Side-chain changes in a minibinder against Giardia Pcc1

The binder covered the edge of a β-sheet and the adjoining helices on transcription factor Pcc1 from Giardia intestinalis. All structures and effects described here were computed, with a prediction deciding each outcome and no assay behind it.

Target sequence: MSSGKHFSGALTLALSSSEEVDVLVKSLQGGVSLDAADTVTFSVEDTTVTVLIRASTLKQLRKMYGSYCEAADLVLETISRLGKTTIKN

Starting binder, 88 residues: DDVAIIFAILLGIDDDDDDAEFSASVSRDTITLTLTSRSKNGTPRTITITIPKSAIDELLELFEEYAGDEISKKMLEEMVAYLESLAQ

Co-folded model of the target and the binder:
């Protein structure tokens, strides 16, 4: 068995600013704490966030991807709404 | 297209991006699957997984398990044939 212990994947999000990066990373670390934090690594290059996910089964990988994508969509929508709320005129 | 949508569903990603693109690359011992799409707010997003070729049967079992919920049997059969061709 050449080992299904390491199913790995990456979720990459190309953001617009370092402020968005900081909010996203902090929110994902706190908001998607499915007891898999030690199997998830965050890296940032420029304003691109990469979430590296490692799982021992495909079912687990699928669950982690879904959670992170859903959480990221929510965070990004929230950031967008806060920008609109602070826009006067 | 259909393959990108099926792959997103199988990964548990609720994505309605009509412009999502799916690609696959094959090395000696692994298959790398890549989905390029946009999140709902328009942020470019790339999802990449790497699995060993020896794990294709496990992937196929996941597809069969999920088929009765959000993936039609026809869509599942197309994905299965595609992945088997990659692993050959």
């Amino acid at each position: 068995m050449s080992s299904g212990k390491h199913f790995s994947g990456a979720l990459t999000l190309a953001l617009s600013s370092s402020e968005e990066v900081d909010v996203l990373v902090k929110s994902l670390q706190g908001g998607v704490s499915l007891d898999a934090a030690d199997t998830v690594t965050f890296s940032v290059e420029d304003t691109t966030v990469t979430v590296l996910i490692r799982a021992s089964t495909l079912k687990q990988l699928r669950k982690m991807y879904g959670s992170y994508c859903e959480a990221a969509d929510l965070v990004l929508e929230t950031i967008s709404r806060l920008g609109k709320t602070t826009i006067k005129n | 297209d259909d393959v990108a949508i099926i792959f997103a569903i199988l990964l548990g990603i609720d994505d309605d991006d009509d412009d999502a693109e799916f690609s696959a690359s094959v090395s000696r011992d692994t298959i790398t699957l890549t989905l390029t799409s946009r999140s709902k707010n328009g942020t470019p997003r790339t999802i990449t997984i790497t699995i060993p070729k020896s794990a294709i049967d496990e992937l196929l079992e996941l597809f069969e398990e999920y088929a009765g919920d959000e993936i039609s049997k026809k869509m599942l059969e197309e994905m299965v044939a595609y992945l088997e061709s990659l692993a050959q």

The binder's third strand paired with the target's strand from Ser8 to Ala14, while its first and second helices lay against the target helix bearing Leu58, Arg62 and Tyr65. Every change was made in the binder, on the best design so far, and judged against that design.

The first design changed isoleucine 47 to leucine in the third strand, where the isoleucine rested on the target's Leu11 and Tyr65. Predicted binding was essentially unaffected. Leucine, equal in size and similarly hydrophobic, reached the same partners, although the binder's Arg45 lost touch with the target's Leu11. The starting design was retained.

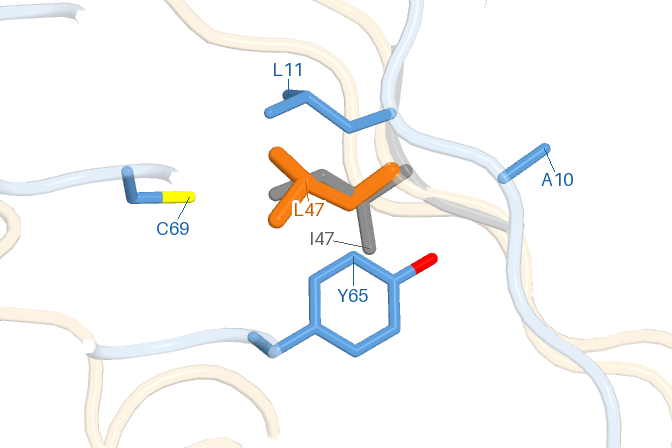
Isoleucine 47 to leucine beside the target's Leu11 and Tyr65, with the old side chain gray, the new one orange and target residues blue. Throughout, dashed lines are the polar contacts of just the one model drawn; the text follows the consensus of the predictions, so the two can differ.

Next came proline 52 to asparagine and glutamate 65 to arginine. The proline, at the end of the third strand, had no steady target contact, while the glutamate, in the second helix, formed a salt bridge with the target's Lys59. This binder was predicted to bind far more weakly, and it could not be placed reliably on the target. Arginine facing lysine would replace attraction with repulsion, though losing the rigid proline may also have mattered.

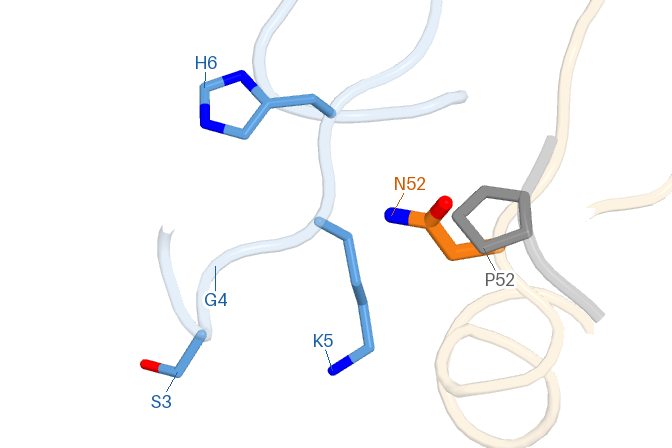
Proline 52 to asparagine near the target's Ser3, Gly4, Lys5 and His6.

Arginine 45 to valine was paired with isoleucine 49 to valine, both in the third strand. The arginine lay along the target's Leu11 and Leu13 and formed a salt bridge with its Asp73; the isoleucine met its Leu61 and Tyr65. Predicted affinity declined. Val45 only grazed the target strand, Val49 no longer reached the target's Leu61, and the binder's Ile13 and Thr43 also lost contacts. The shorter side chains probably left the interface underfilled, but their effects were not separated.

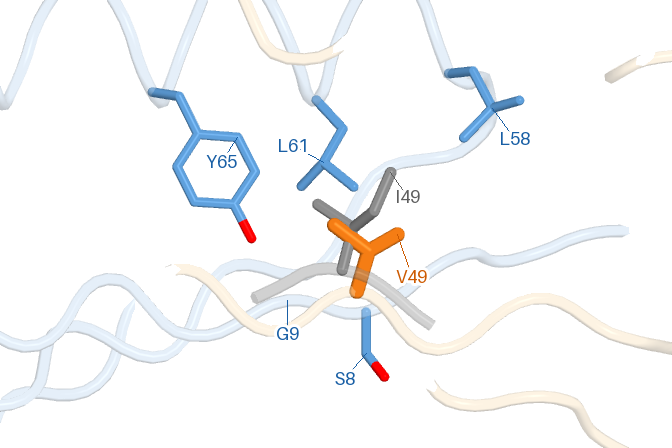
Isoleucine 49 to valine beside the target's Leu58, Leu61 and Tyr65.

The following design combined leucine 11 to phenylalanine with isoleucine 49 to methionine. The leucine, in the first helix, only brushed the target's Arg62, Tyr65 and Gly66, and the isoleucine sat against its Leu61 and Tyr65. Computed binding increased. Phe11 settled against the target's Tyr65, and Met49 kept the isoleucine's partners. The binder's Ile51, Leu62 and Tyr66 gained contacts with the target's Leu58, Arg62 and Lys59, respectively. An aromatic ring and a longer, flexible chain may together have fitted better around the target's tyrosine. Both changes were carried forward.

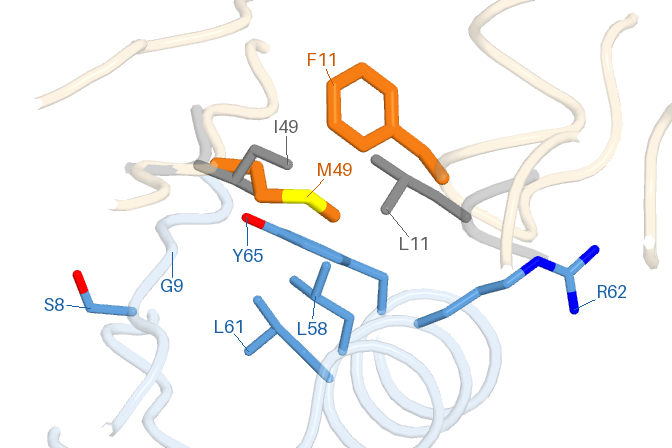
Isoleucine 49 to methionine and leucine 11 to phenylalanine around the target's Leu61, Arg62 and Tyr65.

In the second helix, glutamate 58 to arginine accompanied leucine 62 to valine. The glutamate touched the target's Phe7 and Leu58 and hydrogen-bonded to the latter's backbone; the leucine contacted the target's Leu58, Lys59 and Arg62. The outcome was a large predicted loss of binding, with no dependable bound arrangement. Added positive charge near a basic surface and reduced hydrophobic bulk were both plausible causes.

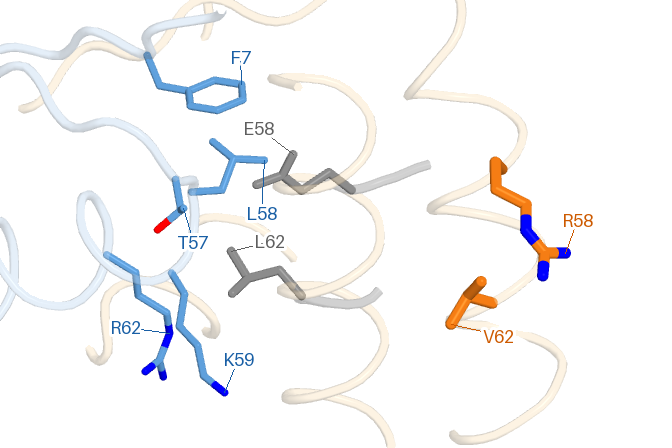
Leucine 62 to valine and glutamate 58 to arginine, laid onto the earlier design's pose, near the target's Phe7, Leu58, Lys59 and Arg62.

Glycine 12 to asparagine altered a loop residue that lightly touched the target's Arg62 and Gly66. Modelled binding stayed about the same. The asparagine leaned on both residues and hydrogen-bonded to the arginine's backbone. The cost of removing water from its amide may have offset these contacts, and the change was not kept.

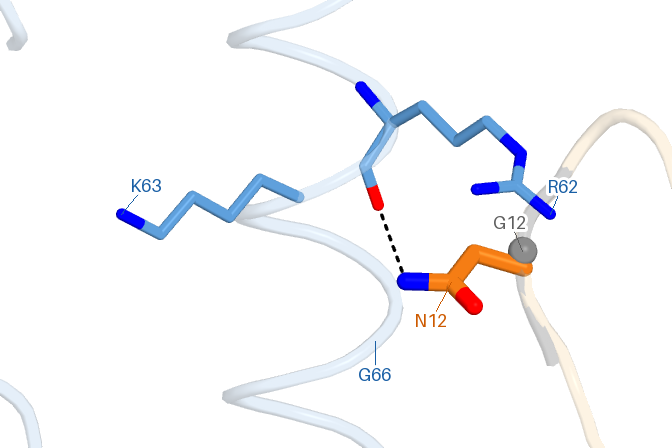
Glycine 12 to asparagine near the target's Arg62, Lys63 and Gly66.

Another design combined isoleucine 9 to valine, leucine 10 to methionine, arginine 45 to phenylalanine and leucine 62 to phenylalanine. The first two positions, in the first helix, made backbone hydrogen bonds to the target's Arg62. The arginine spanned the target's Leu11, Leu13 and Asp73, and the binder's Leu62 met the target's Leu58, Lys59 and Arg62. Binding was expected to be much weaker than for the best design so far. Met10 kept its hydrogen bond, but Val9 did not. Phe45 preserved the leucine contacts without the salt bridge, and Phe62 missed the target's Lys59. The binder's Ile13, Met49 and Ile51 also lost contacts, suggesting a broadly disturbed fit that could not be traced to one change.

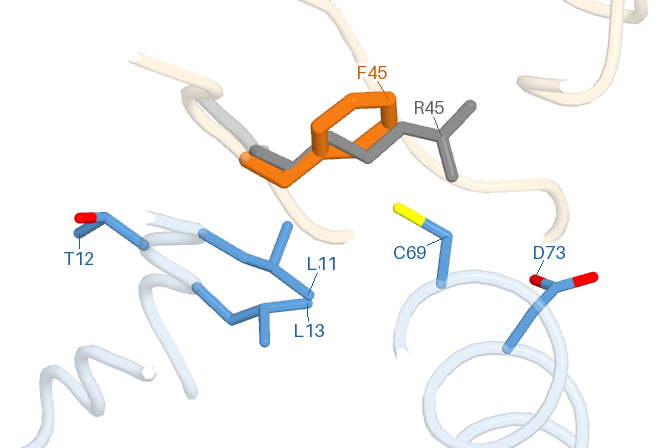
Arginine 45 to phenylalanine beside the target's Leu11, Leu13 and Asp73.

Isoleucine 9 to tyrosine was then tested with isoleucine 13 to phenylalanine, proline 44 to threonine and isoleucine 51 to valine. The binder's Ile9 bonded through its backbone to the target's Arg62, and its loop residue Ile13 touched the target's Tyr65 and Cys69. In the third strand, the proline paired with and rested on the target's Ala14, while Ile51 met the target's Phe7 and Leu58. Predicted affinity fell sharply. Tyr9 had no steady contact, Phe13 kept only the target's Cys69, Thr44 only the backbone pairing, and Val51 only the target's Leu58. The binder's Leu10 gained packing against the target's Arg62, but its Glu58 and Tyr66 lost contacts. Bulky rings in one region and thinner packing in another may both have contributed.

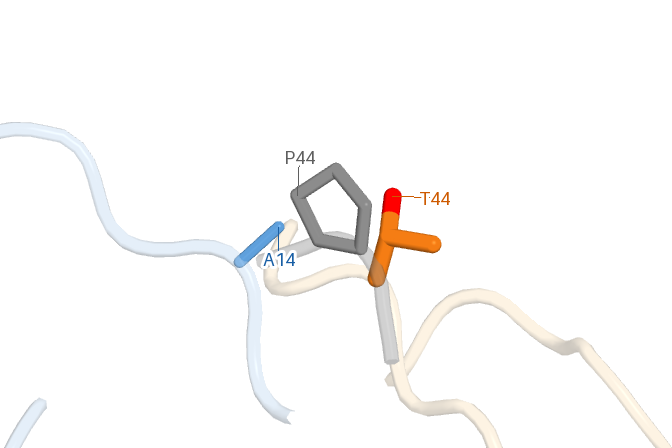
Proline 44 to threonine beside the target's Ala14.

Isoleucine 13 to phenylalanine returned alongside serine 54 to asparagine. These loop residues had touched the target's Tyr65 and Cys69 and, faintly, its Lys5, respectively. Computed binding decreased greatly. Asn54 remained peripheral, whereas Phe13 again lost the target's Tyr65, and contacts made by the binder's Ile9, Thr43 and Met49 disappeared. Crowding by the ring was the likelier explanation, although it was not tested alone.

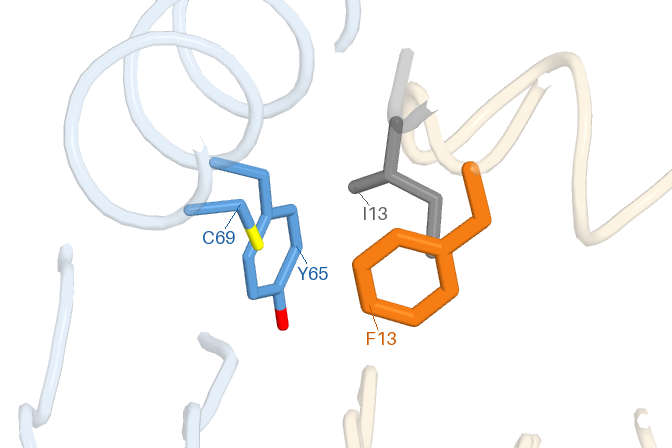
Isoleucine 13 to phenylalanine beside the target's Tyr65 and Cys69.

Proline 44 to valine was examined singly, at the residue that paired with and lay against the target's Ala14. The result was a predicted loss of binding. Like threonine, valine kept the backbone pairing but not the packing, and the binder's Ile9, Met49 and Tyr66 lost contacts farther away. The proline ring probably both fitted the alanine and held the start of the strand in shape.

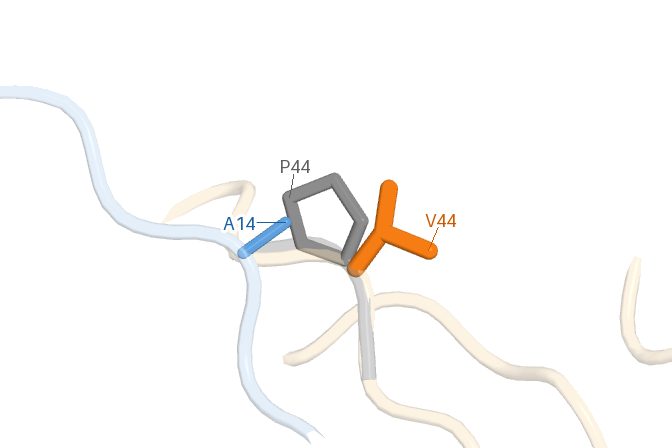
Proline 44 to valine beside the target's Ala14.

The next design carried isoleucine 13 to valine, arginine 45 to isoleucine, isoleucine 51 to threonine and tyrosine 66 to phenylalanine. The first three had contacted, in order, the target's Tyr65 and Cys69; its Leu11, Leu13 and Asp73; and its Phe7 and Leu58. The tyrosine, in the second helix, lay against the target's Lys59 and Arg62. Binding suffered in the prediction. Val13 just reached the target's Cys69, while Ile45, Thr51 and Phe66 retained only its Leu13, Phe7 and Arg62, respectively. Every replacement was smaller, so the loss may have been cumulative.

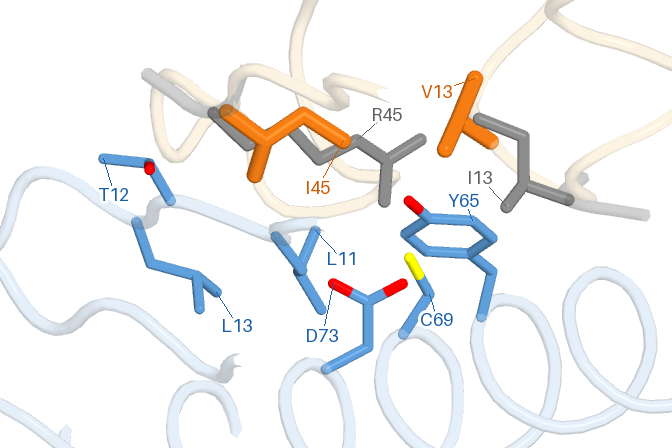
Arginine 45 to isoleucine and isoleucine 13 to valine near the target's Leu11, Leu13, Tyr65, Cys69 and Asp73.

Phenylalanine 11 to histidine was combined with arginine 45 to glutamate. The phenylalanine had rested on the target's Tyr65, and the arginine had run along its Leu11 and Leu13 to Asp73. This binder was modelled as binding far more weakly, and its position on the target was uncertain. Glutamate would be repelled by the target's aspartate, and histidine offered a more polar ring to its tyrosine; either could have been responsible.

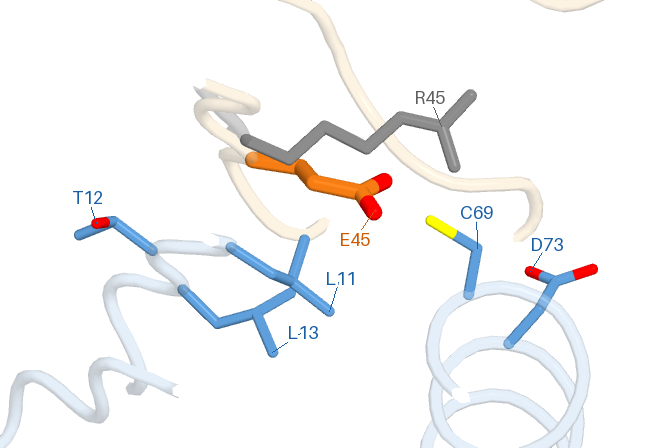
Arginine 45 to glutamate near the target's Leu11, Leu13 and Asp73.

Asparagine 41 to alanine came with threonine 48 to serine. The asparagine, in a loop, touched the target's Leu76. The threonine, in the third strand, made backbone hydrogen bonds to the target's Ala10 and Tyr65 and also bonded to the alanine through its side chain. Predicted affinity showed no real departure from the best design so far. Ala41 still reached the leucine, and Ser48 lost only the side-chain bond, suggesting that the main chain mattered most at position 48. Neither change was kept.

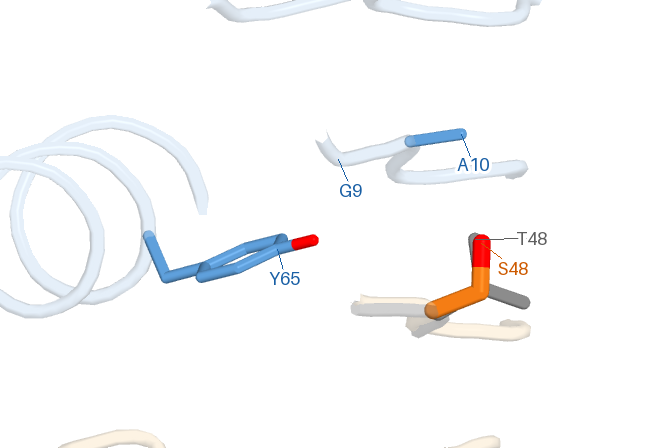
Threonine 48 to serine beside the target's Gly9, Ala10 and Tyr65.

Leucine 59 to phenylalanine and leucine 62 to methionine altered the second helix. Both leucines touched the target's Leu58, and the second also met its Lys59 and Arg62. Computed binding was about unchanged. The replacements kept these partners, though the binder's Ile51 lost its packing and Glu58 its hydrogen bond with the target's Leu58. This patch apparently tolerated other sizeable hydrophobic residues, and the leucines stayed.

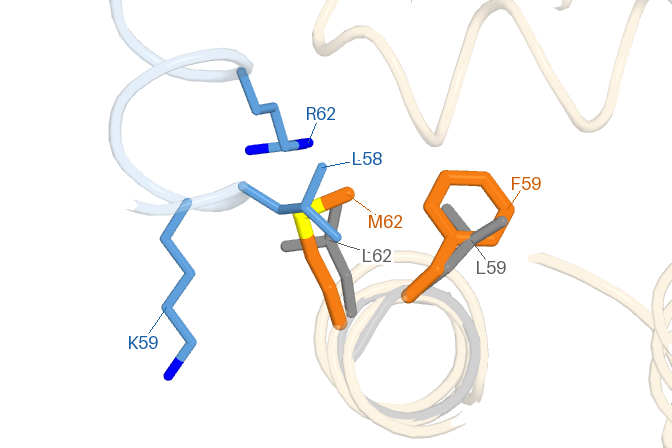
Leucine 62 to methionine and leucine 59 to phenylalanine near the target's Leu58, Lys59 and Arg62.

Isoleucine 47 to leucine was tried again, now with Phe11 and Met49 in the binder. The isoleucine still sat against the target's Leu11 and Tyr65. This time the outcome was a predicted gain in binding. Leucine touched the same residues, so the contacts did not explain the gain. Its different branching may have suited the altered neighbors around the target's tyrosine. The change was carried forward.

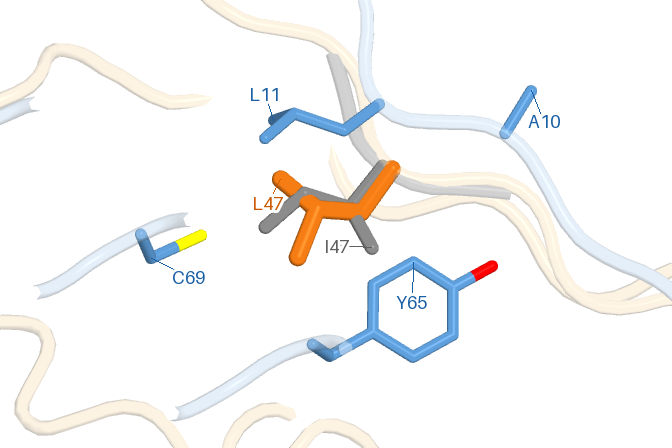
Isoleucine 47 to leucine beside the target's Ala10, Leu11, Tyr65 and Cys69.

Glutamate 58 to arginine was then made alone, replacing the residue that contacted the target's Phe7 and hydrogen-bonded to the backbone of its Leu58. Predicted binding suffered greatly. The arginine made only glancing contact with either, and the binder's Ile51 came away from the target's Leu58. A carboxylate can accept a hydrogen bond from a backbone amide near the start of a helix, which arginine's side chain cannot, and the target's nearby lysines probably disfavored positive charge. This change could have accounted for the earlier loss when it was paired with Val62.

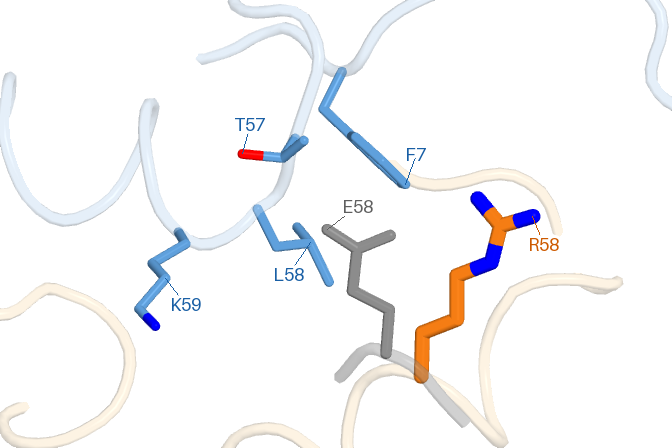
Glutamate 58 to arginine near the target's Phe7, Thr57, Leu58 and Lys59.

A further design joined leucine 10 to phenylalanine, asparagine 41 to phenylalanine, leucine 47 to methionine and glutamate 65 to glutamine. In order, the old residues brushed the target's Arg62, touched its Leu76, rested on its Leu11 and Tyr65, and formed a salt bridge with its Lys59. Much weaker binding was predicted. Phe10 engaged the target's Arg62, Phe41 shifted to its Asp73 and Glu77, and Met47 kept the same partners. Gln65 had no steady contact, and the binder's Ile9, Ile51 and Leu62 each lost an interaction. The missing salt bridge was a plausible cause, as with arginine at this position, but the new rings could also have displaced the binder.

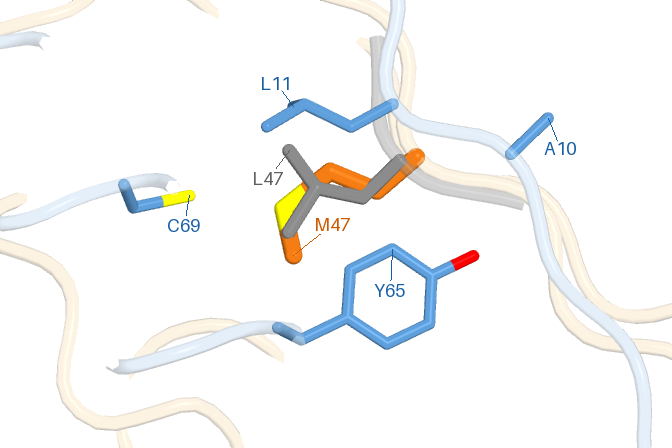
Leucine 47 to methionine beside the target's Leu11, Tyr65 and Cys69.

Isoleucine 9 to valine and isoleucine 13 to valine were combined with serine 39 to threonine and alanine 55 to serine. The isoleucines contacted the target's Arg62, through the backbone, and its Cys69. The serine, in the second strand, grazed the target's Asp73 and Leu76, and the alanine, in a loop, met its Phe7. Predicted affinity improved. Val9, Val13 and Ser55 preserved their contacts, while Thr39 settled against the target's Leu76, perhaps through its added methyl group. The binder's Lys40 gained a backbone hydrogen bond to the target's Asp73, and its Arg45 gained packing with the target's Leu11 and Cys69. No change could be credited alone, and both valines had appeared in designs predicted to be weaker. All four changes were kept.

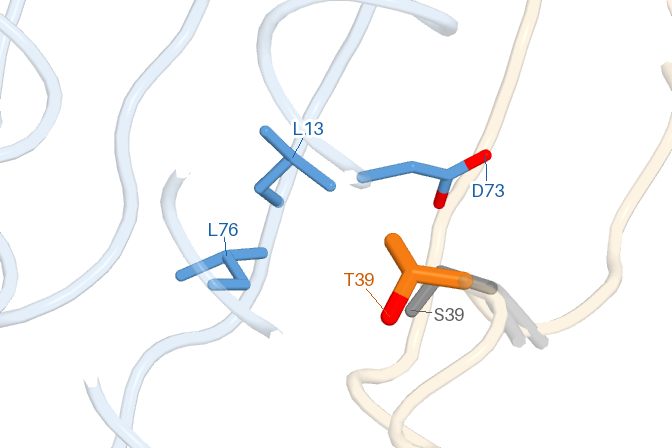
Serine 39 to threonine near the target's Leu13, Asp73 and Leu76.

This last design was the best overall, with a confidently modelled interface and far stronger predicted binding than the start. It carried Val9, Phe11, Val13, Thr39, Leu47, Met49 and Ser55.

Final binder: DDVAIIFAVLFGVDDDDDDAEFSASVSRDTITLTLTSRTKNGTPRTLTMTIPKSSIDELLELFEEYAGDEISKKMLEEMVAYLESLAQ

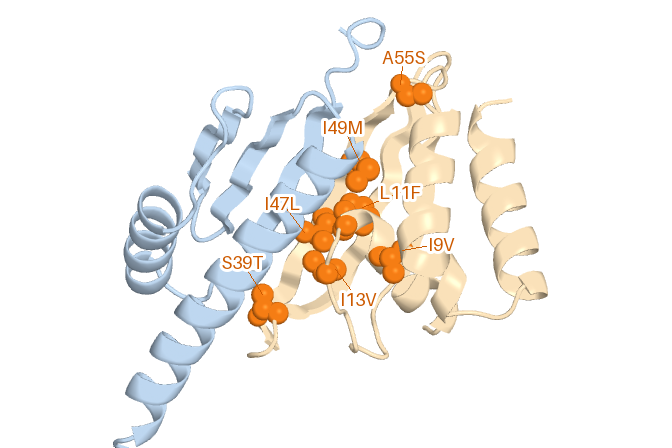
The final complex, with the target pale blue, the binder pale orange and the side chains that differ from the start as orange spheres.

The predictions favored a binder whose strand, at positions 44, 46, 48 and 50, paired with the target's Ala14, Thr12, Ala10 and Ser8, with proline at 44. Around the target's Tyr65 they favored hydrophobic side chains, namely the binder's Phe11, Leu47 and Met49 in combination. The binder's Ile51 and sizeable hydrophobic residues at 59 and 62 covered the patch around the target's Leu58, and its Thr39 met the target's Leu76.

Glutamate was preferred at binder position 58, where it finally also formed a salt bridge with the target's Lys5, and, less directly shown, at 65, opposite the target's Lys59. Every design that replaced the binder's Arg45 fared worse, though always with other changes present. Its long reach across the target's Leu11, Leu13 and Cys69 may have mattered as well as its charge, since the final model showed no salt bridge from it to the target's Asp73. The predictions argued most clearly against arginine at binder position 58 and valine at 44, and more tentatively against an aromatic ring at 13, loss of the acid at 65, and smaller side chains at 45, 49 and 51.